How can a helical binder settle against a surface where greasy side chains lie among arginines, lysines and exposed backbone? It has to cover the nonpolar patches without leaving buried polar groups unpaired. That is the problem posed here by a DUF1905 domain-containing protein from Flavobacteriia.

Target sequence: MKSNFTGWIEKDGDMQYVHIPGSIVEELKASKIKRVQVWFNEKGPFHRALNSKNGQGFLYISGATLKQIDAFPFEEIPVVIQSDETKYQAPEPKEWIELIEADDEIGHGFHQLSIGKQRSILFAIDRMKSEDARIRKAVAFANDIRLGKLS

Starting minibinder, 85 residues: MDRREFKRLFRQILRQIARVFGDSFVDEFIELVREVKNREDFYDFVQFLIVLVREMTDDGDDDDSDDLDILYRILKRLKRRIRRR

Backbone model:
Amino acid sequence: MKSNFTGWIEKDGDMQYVHIPGSIVEELKASKIKRVQVWFNEKGPFHRALNSKNGQGFLYISGATLKQIDAFPFEEIPVVIQSDETKYQAPEPKEWIELIEADDEIGHGFHQLSIGKQRSILFAIDRMKSEDARIRKAVAFANDIRLGKLS
Amino acid sequence: MDRREFKRLFRQILRQIARVFGDSFVDEFIELVREVKNREDFYDFVQFLIVLVREMTDDGDDDDSDDLDILYRILKRLKRRIRRR
């Protein structure tokens, strides 16, 4: 399922989000889609959860993402969404993927975590600005798993 | 911990996560809260967040370090409250 629309960016205190038209929300719910890949302002894909409040659907969008897509609060932007069919429904930084494929202990430990914890680690590594930073973070998380600090 | 205090801490943590880590971590925080079914799960959840936040602060270059320190303090205080006596 793939849809496009004009998204309104709203800011409510520290929280920022993009409204999804009601017809599209209903279509996503009818297809039992809870997580999407999204392109904001022709940039992406980003991985997001479908959120709703009072029947109104939205996607969270951070200040960092707004800067990345060259957009501002209270602006309208083109949005494309589709169901997220990827393995983790999150970015897959090569530095982490290669590490867990090479080390069965770390791979097993990672996959024993709940999917939300798996995604949290993936996002944490993916947000590092350089390859060296991503490697350092991947090694750090691997050590946390090896030492039993994550469950 | 009573429900009212939990709801306040939940909102406070959520705001800090959104400010520091962005929208994808907000989604994951909500998911992780839904996984908590008992006191042991809650301890594991808080411990996981503490480890995650610590790993995010180790670079020394992060301009968001004050917000991360606030979140870390909140989580450590929360962990102490759920420790077995």
């Amino acid at each position: 399922m793939k849809s496009n629309f004009t998204g309104w960016i709203e800011k409510d205190g520290d929280m920022q989000y993009v409204h999804i038209p009601g017809s599209i929300v209903e279509e996503l719910k009818a297809s039992k889609i809870k997580r999407v890949q999204v392109w904001f302002n022709e940039k992406g894909p980003f991985h997001r959860a479908l959120n709703s409040k009072n029947g109104q659907g939205f996607l969270y969008i951070s200040g960092a993402t707004l800067k990345q897509i060259d957009a501002f609060p209270f602006e309208e932007i083109p949005v494309v969404i589709q169901s997220d069919e990827t393995k983790y429904q999150a970015p897959e930084p090569k530095e982490w993927i290669e590490l867990i494929e090479a080390d069965d202990e770390i791979g097993h430990g990672f996959h024993q975590l709940s999917i939300g914890k798996q995604r949290s680690i993936l996002f944490a590594i993916d947000r590092m600005k350089s390859e060296d930073a991503r490697i350092r973070k991947a090694v750090a998380f691997a050590n946390d798993i090896r030492l039993g600090k994550l469950s | 911990m009573d429900r009212r205090e939990f709801k306040r801490l939940f909102r406070q943590i959520l705001r800090q996560i959104a400010r520091v880590f962005g929208d994808s971590f907000v989604d994951e925080f909500i998911e992780l809260v839904r996984e908590v079914k008992n006191r042991e799960d809650f301890y594991d959840f808080v411990q996981f967040l503490i480890v995650l936040v610590r790993e995010m602060t180790d670079d020394g270059d992060d301009d968001d370090s004050d917000d991360l320190d606030i979140l870390y303090r909140i989580l450590k205080r929360l962990k102490r409250r759920i420790r077995r006596r």

All structures and binding outcomes here are computed, not measured. Each round mutates the running best, initially the starting binder, and its mutations are discarded unless described as kept.

## Round 1

What happens to binding with glutamine in place of Asp23 and tryptophan in place of Asp59? Predicted binding is severely impaired, and no reliable pose emerges. Asp23 and Asp59 normally form salt bridges with target Arg48 and Lys137 respectively, so losing their negative charges is a plausible cause.

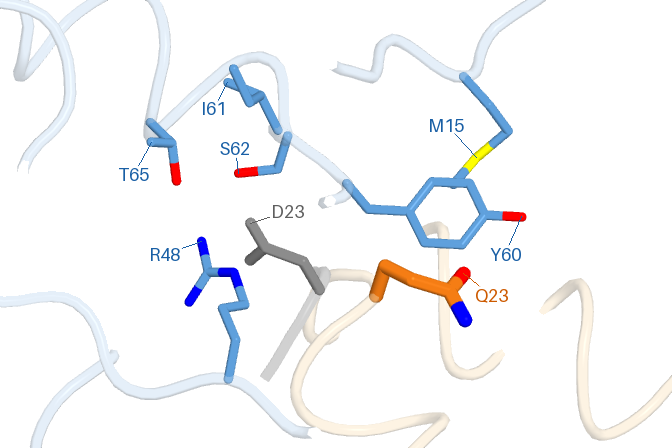
Glutamine (orange) in place of Asp23 (gray), with target residues including Arg48, Ser62 and Thr65 in blue. Only one of the repeated predictions is pictured each time, with dashes for its possible hydrogen bonds; some don't hold up in repeat predictions, and the text doesn't count them.

## Round 2

Is the binder worse with serine in place of Phe25, methionine in place of Asp27, aspartate in place of Glu28 and asparagine in place of Asp44? Yes, it is predicted to bind far worse, with no trustworthy placement. Phe25's cover over target Phe123 and Asp27's hydrogen bonds to target Ala49 and Asn51 may both be missed.

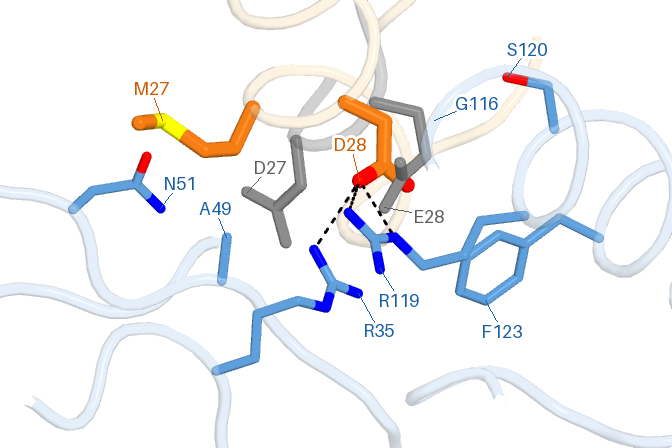
Aspartate in place of Glu28 and methionine in place of Asp27, near target Arg35, Asn51 and Arg119.

## Round 3

Does the hold weaken with aspartate in place of Glu28, leucine in place of Asp44, serine in place of Val51 and alanine in place of Glu55? Yes, the modelled hold is greatly reduced. The shorter Asp28 still pairs with target Arg35 but loses target Arg119 and Phe123. Ser51 only grazes target Lys149 and Leu150, where valine sits snugly.

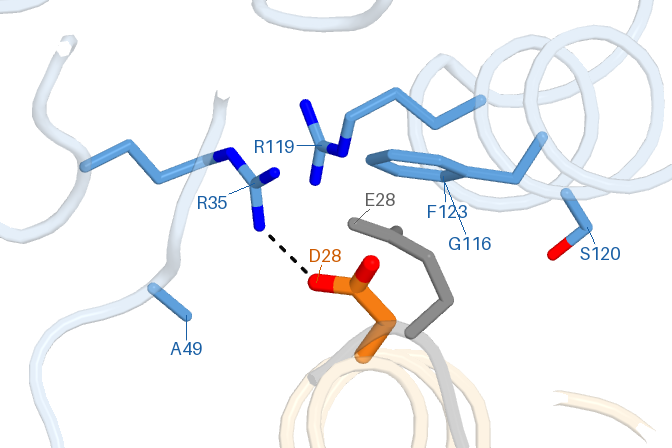
Aspartate in place of Glu28, near target Arg35, Arg119 and Phe123.

## Round 4

What follows from tryptophan in place of Val20, threonine in place of Phe25, tyrosine in place of Asp44 and glutamate in place of Met56? Much weaker engagement is expected. No dependable pose shows why, though both Phe25 and Met56 offer target Ala124 a nonpolar surface that their replacements would diminish.

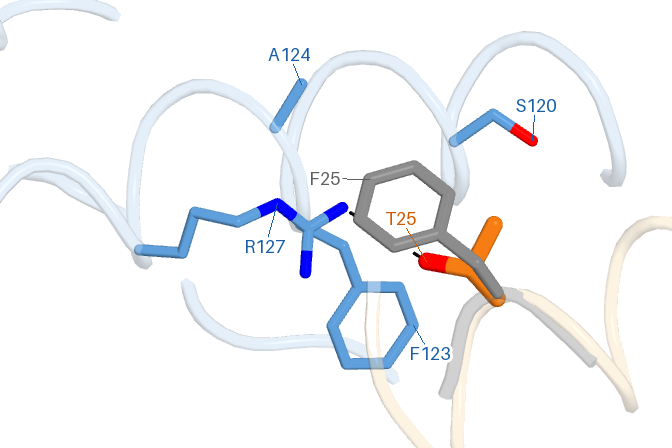
Threonine in place of Phe25, near target Ser120, Phe123 and Ala124.

## Round 5

How does binding fare with valine in place of Glu28 and asparagine in place of Asp62? Predicted binding is impaired. Valine still touches target Phe123 but cannot form glutamate's salt bridges with target Arg35 and Arg119. Binder Glu31 picks up the latter, apparently without making good the loss.

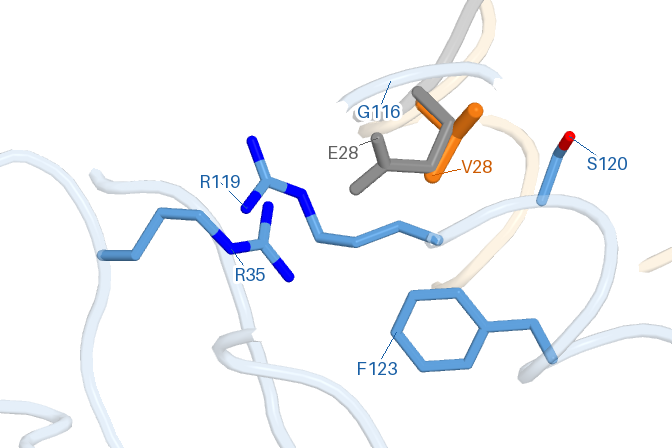
Valine in place of Glu28, near target Arg119, Ser120 and Phe123.

## Round 6

Is a binder with isoleucine in place of Glu35 and glutamate in place of Asp58 worse than the running best? Yes, it is computed to bind worse. Glu35's hydrogen bond to target Ser114 disappears, and neither new side chain finds a lasting partner.

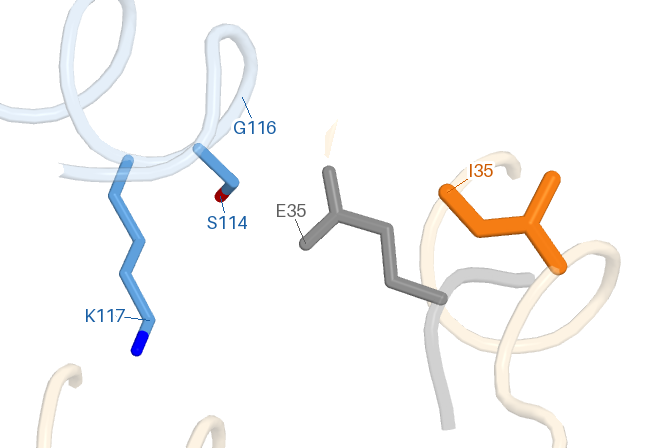
Isoleucine in place of Glu35, near target Ser114.

## Round 7

Is the hold reduced by glutamate in place of Asp23, proline in place of Glu28, tryptophan in place of Glu31 and isoleucine in place of Glu35? Yes, the predicted hold drops sharply, and the pose is uncertain. Proline may distort the binder's second helix, while Glu23 may be too long for aspartate's niche beside target Ser62.

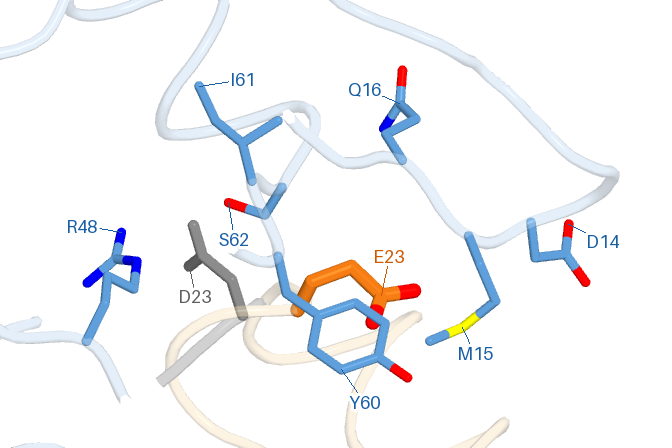
Glutamate in place of Asp23, laid onto the earlier pose near target Arg48 and Ser62.

## Round 8

What would histidine in place of Glu28 and glutamine in place of Leu32 do to engagement? Much stronger engagement is predicted, and both mutations are kept. His28 gives up glutamate's salt bridges but hydrogen-bonds to target Ser120 and the backbone of target Gly116. Gln32 only brushes that glycine, having lost leucine's closer fit. Satisfying the target helix's polar groups may explain the gain, but neither mutation is tested alone.

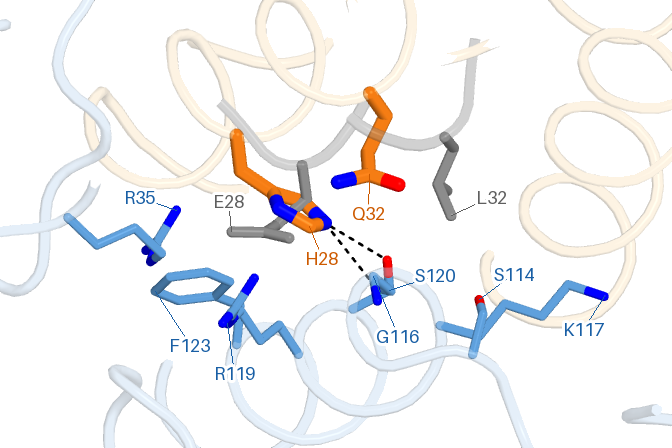
Histidine in place of Glu28 and glutamine in place of Leu32, near target Gly116 and Ser120.

## Round 9

How does binding respond to phenylalanine in place of Glu55 and serine in place of Asp64? Modelled binding is badly impaired. Phe55 removes a negative charge near target Asp144, which sounds helpful, but Ser64 forfeits a salt bridge to target Arg127, a loss that may outweigh any relief.

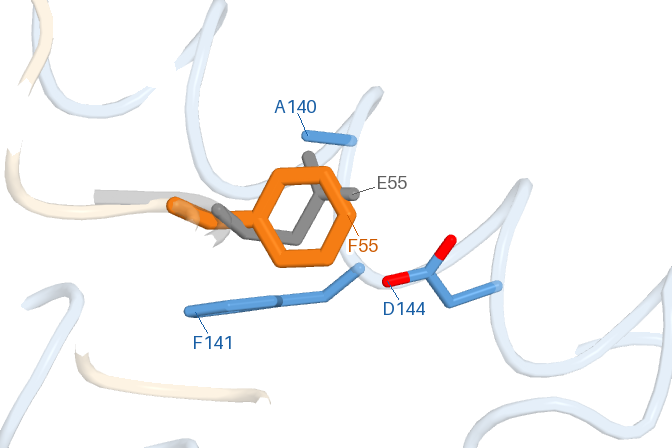
Phenylalanine in place of Glu55, near target Phe141 and Asp144.

## Round 10

Does the binder become worse with isoleucine in place of Leu14 and phenylalanine in place of Met56? No, predicted binding is about the same, and the running best stands. Position 14 makes no regular target contact. Phe56 adds target Ala124, Lys137 and Phe141 to methionine's partners, so broader contact does not guarantee a gain.

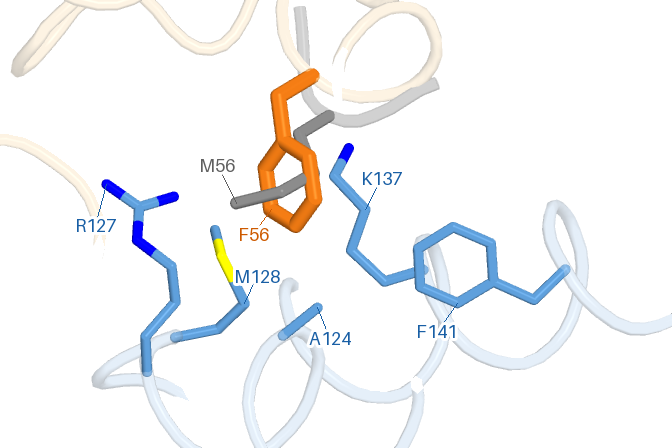
Phenylalanine in place of Met56, near target Ala124, Met128 and Phe141.

## Round 11

Does the hold loosen with glycine in place of Ser24, methionine in place of Phe25, asparagine in place of His28 and phenylalanine in place of Met56? No, the predicted hold becomes firmer, and all are kept. Asn28 retains histidine's hydrogen bonds and also bonds to target Arg119. Met25 reaches target Ala124, Phe56 again spreads to target Phe141, and Gly24 loses a hydrogen bond to target His47. The credit belongs to the combination.

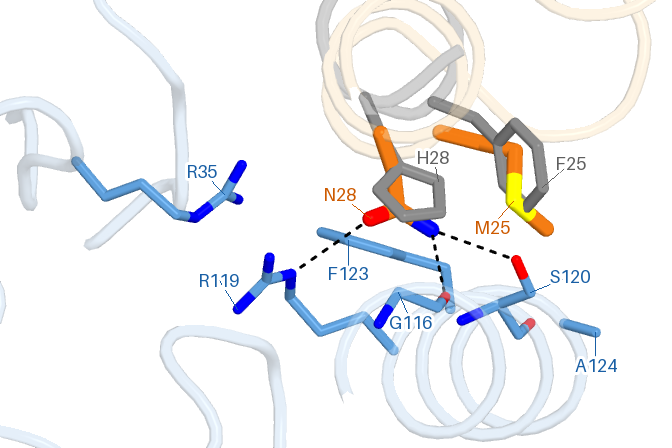
Asparagine in place of His28 and methionine in place of Phe25, near target Arg119, Ser120 and Ala124.

## Round 12

What should we expect from histidine in place of Asn28 and alanine in place of Ile30? Weaker engagement is predicted. Histidine lacks asparagine's hydrogen bond to target Arg119, and alanine hardly reaches target Tyr60, against which isoleucine rests. Either loss could matter.

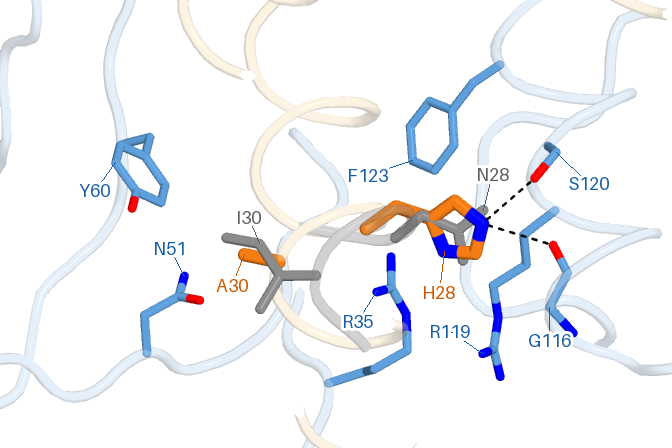
Histidine in place of Asn28 and alanine in place of Ile30, near target Tyr60 and Arg119.

## Round 13

What is the effect of glutamine in place of Phe21, tyrosine in place of Ile30, alanine in place of Val51 and glutamate in place of Asp59? Computed binding is greatly impaired. Gln21 leaves target Ala124, Tyr30 leaves target Tyr60, and Ala51 scarcely meets target Leu150. Glu59's added salt bridge to target Arg136 seems poor compensation.

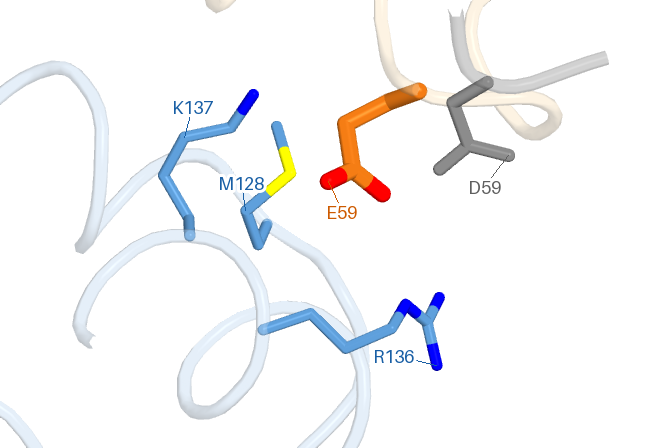
Glutamate in place of Asp59, near target Arg136 and Lys137.

## Round 14

Is the binder worse with leucine in place of Val20 and tyrosine in place of Phe48? Yes, it is predicted to bind worse. Position 20 keeps its backbone hydrogen bond to target Arg127. Tyr48 bonds to target Ser120 but loses target Leu113, Ile121 and Leu150, suggesting that a hydroxyl suits this greasy pocket poorly.

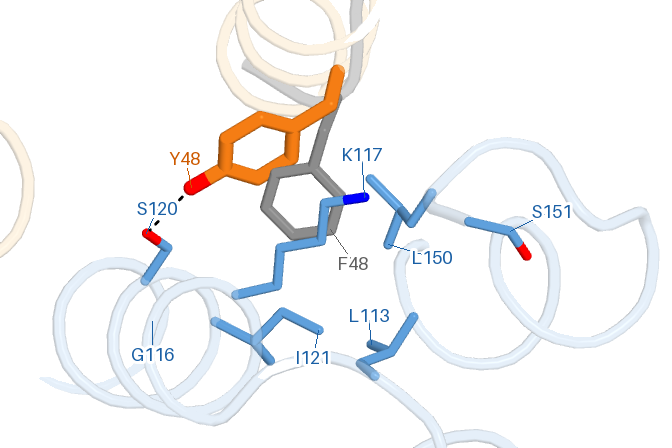
Tyrosine in place of Phe48, near target Leu113, Ser120 and Ile121.

## Round 15

Does the hold suffer with leucine in place of Val20, glutamine in place of Asp23, phenylalanine in place of Asp27 and tyrosine in place of Phe48? Yes, the modelled hold is far weaker, with no convincing pose. This adds the loss of both aspartates to the previous round's mutations, suggesting that one or both help anchor the binder near target Arg48.

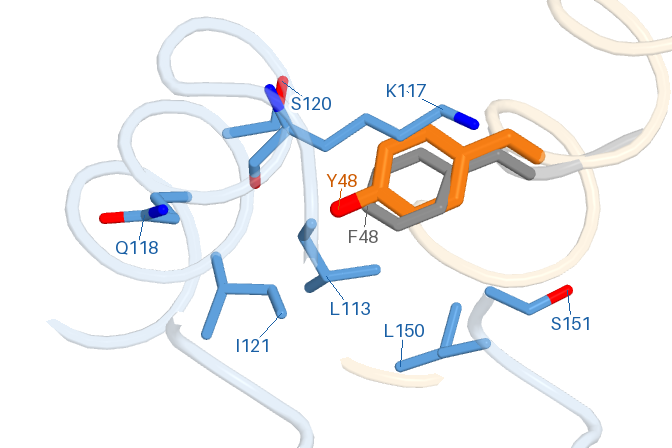
Tyrosine in place of Phe48, laid onto the earlier pose near target Ile121 and Leu150.

## Round 16

How might engagement change with tyrosine in place of Phe21, serine in place of Asp23, leucine in place of Gln32 and tryptophan in place of Phe48? It is expected to be much weaker. Ser23 loses the salt bridge to target Arg48, and Trp48 misses target Leu113. In the running best, Gln32 now hydrogen-bonds to target Ser120 and the backbone of target Gly116 and Lys117, which leucine's side chain cannot do.

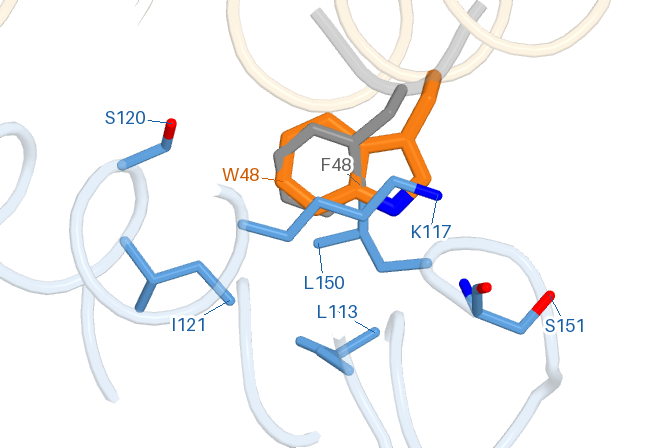
Tryptophan in place of Phe48, near target Leu113, Ile121 and Leu150.

## Round 17

What becomes of binding with proline in place of Val26 and tyrosine in place of Asn28? Predicted binding is severely impaired, and the binder cannot be placed reliably. Proline may disrupt its helix, and tyrosine may be too bulky beside target Gly116.

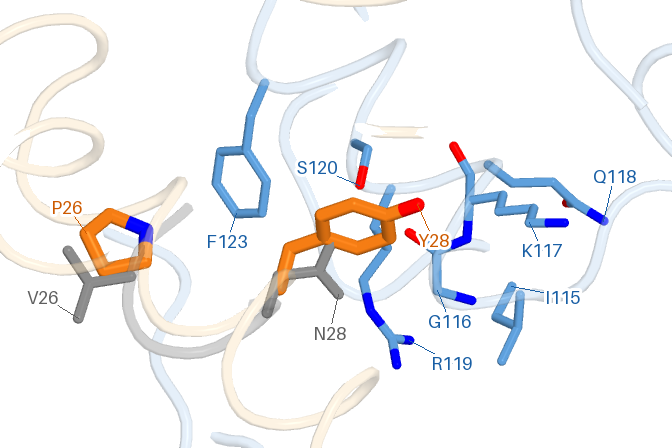
Tyrosine in place of Asn28 and proline in place of Val26, laid onto the earlier pose near target Gly116 and Ser120.

## Round 18

Do alanine in place of Val20 and methionine in place of Gln32 make a worse binder? Yes, it is computed to bind far worse. Ala20 preserves the backbone bond to target Arg127. Met32 lies against target Gly116 and Lys117 without glutamine's hydrogen bonds, so the amide probably matters more than its size.

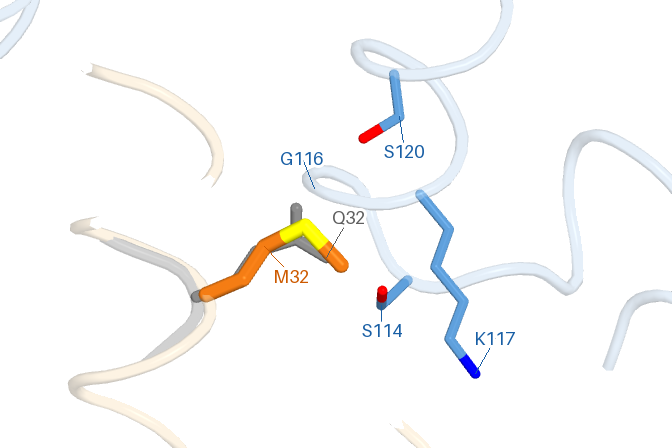
Methionine in place of Gln32, near target Gly116, Lys117 and Ser120.

## Round 19

Is the hold lessened by phenylalanine in place of Val26 and tryptophan in place of Phe56? Yes, the predicted hold is greatly reduced. Phe26 gains target Met15, but Trp56 loses target Phe141, and binder Arg15 parts from target Asp14. The larger rings may shift the interface.

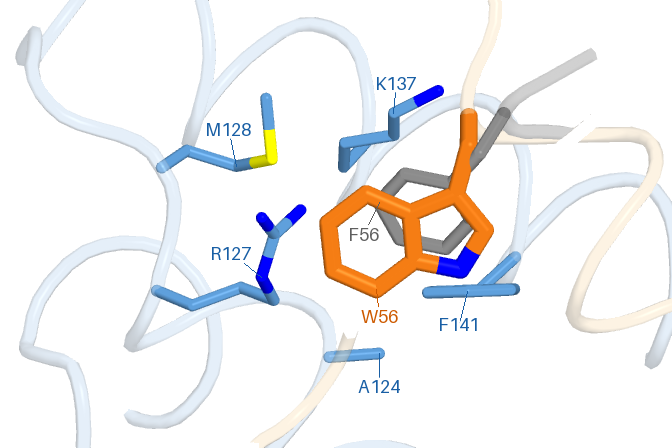
Tryptophan in place of Phe56, near target Met128 and Phe141.

## What the target asks for

The best design overall comes from round 11 and differs from the start by carrying Gly24, Met25, Asn28, Gln32 and Phe56. It is predicted to bind far better, with a confidently modelled interface.

Final sequence: MDRREFKRLFRQILRQIARVFGDGMVDNFIEQVREVKNREDFYDFVQFLIVLVREFTDDGDDDDSDDLDILYRILKRLKRRIRRR

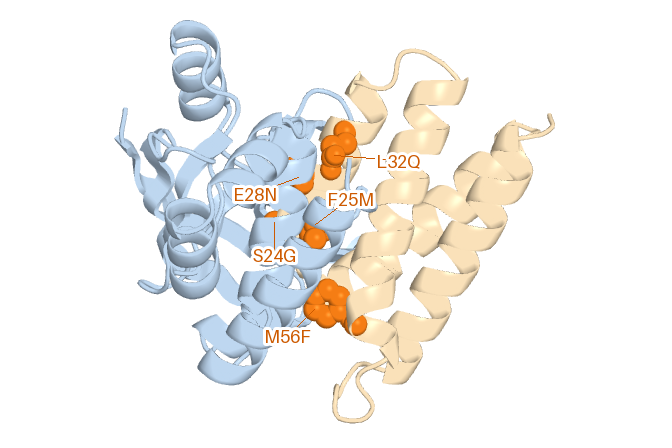
The final complex, with the target pale blue, the binder pale orange and side chains changed from the start as orange spheres.

The predictions favor neutral hydrogen-bonding side chains, Asn28 and Gln32, facing target Gly116 and Ser120. They favor aspartates at binder positions 23 and 27 near target Arg48, and acidic loop residues near target Arg127 and Lys137. Nonpolar contact comes from binder Phe48 in the pocket of target Leu113, Ile121 and Leu150, supported by binder Phe21, Met25, Ile30, Val51, Leu52 and Phe56.

Because mutations always come in groups, each preference is an inference. On that footing, the predictions favor avoiding prolines in the binder's second helix, nonpolar replacements for Gln32, smaller side chains at positions 30 and 51, and anything larger than phenylalanine at 48 and 56.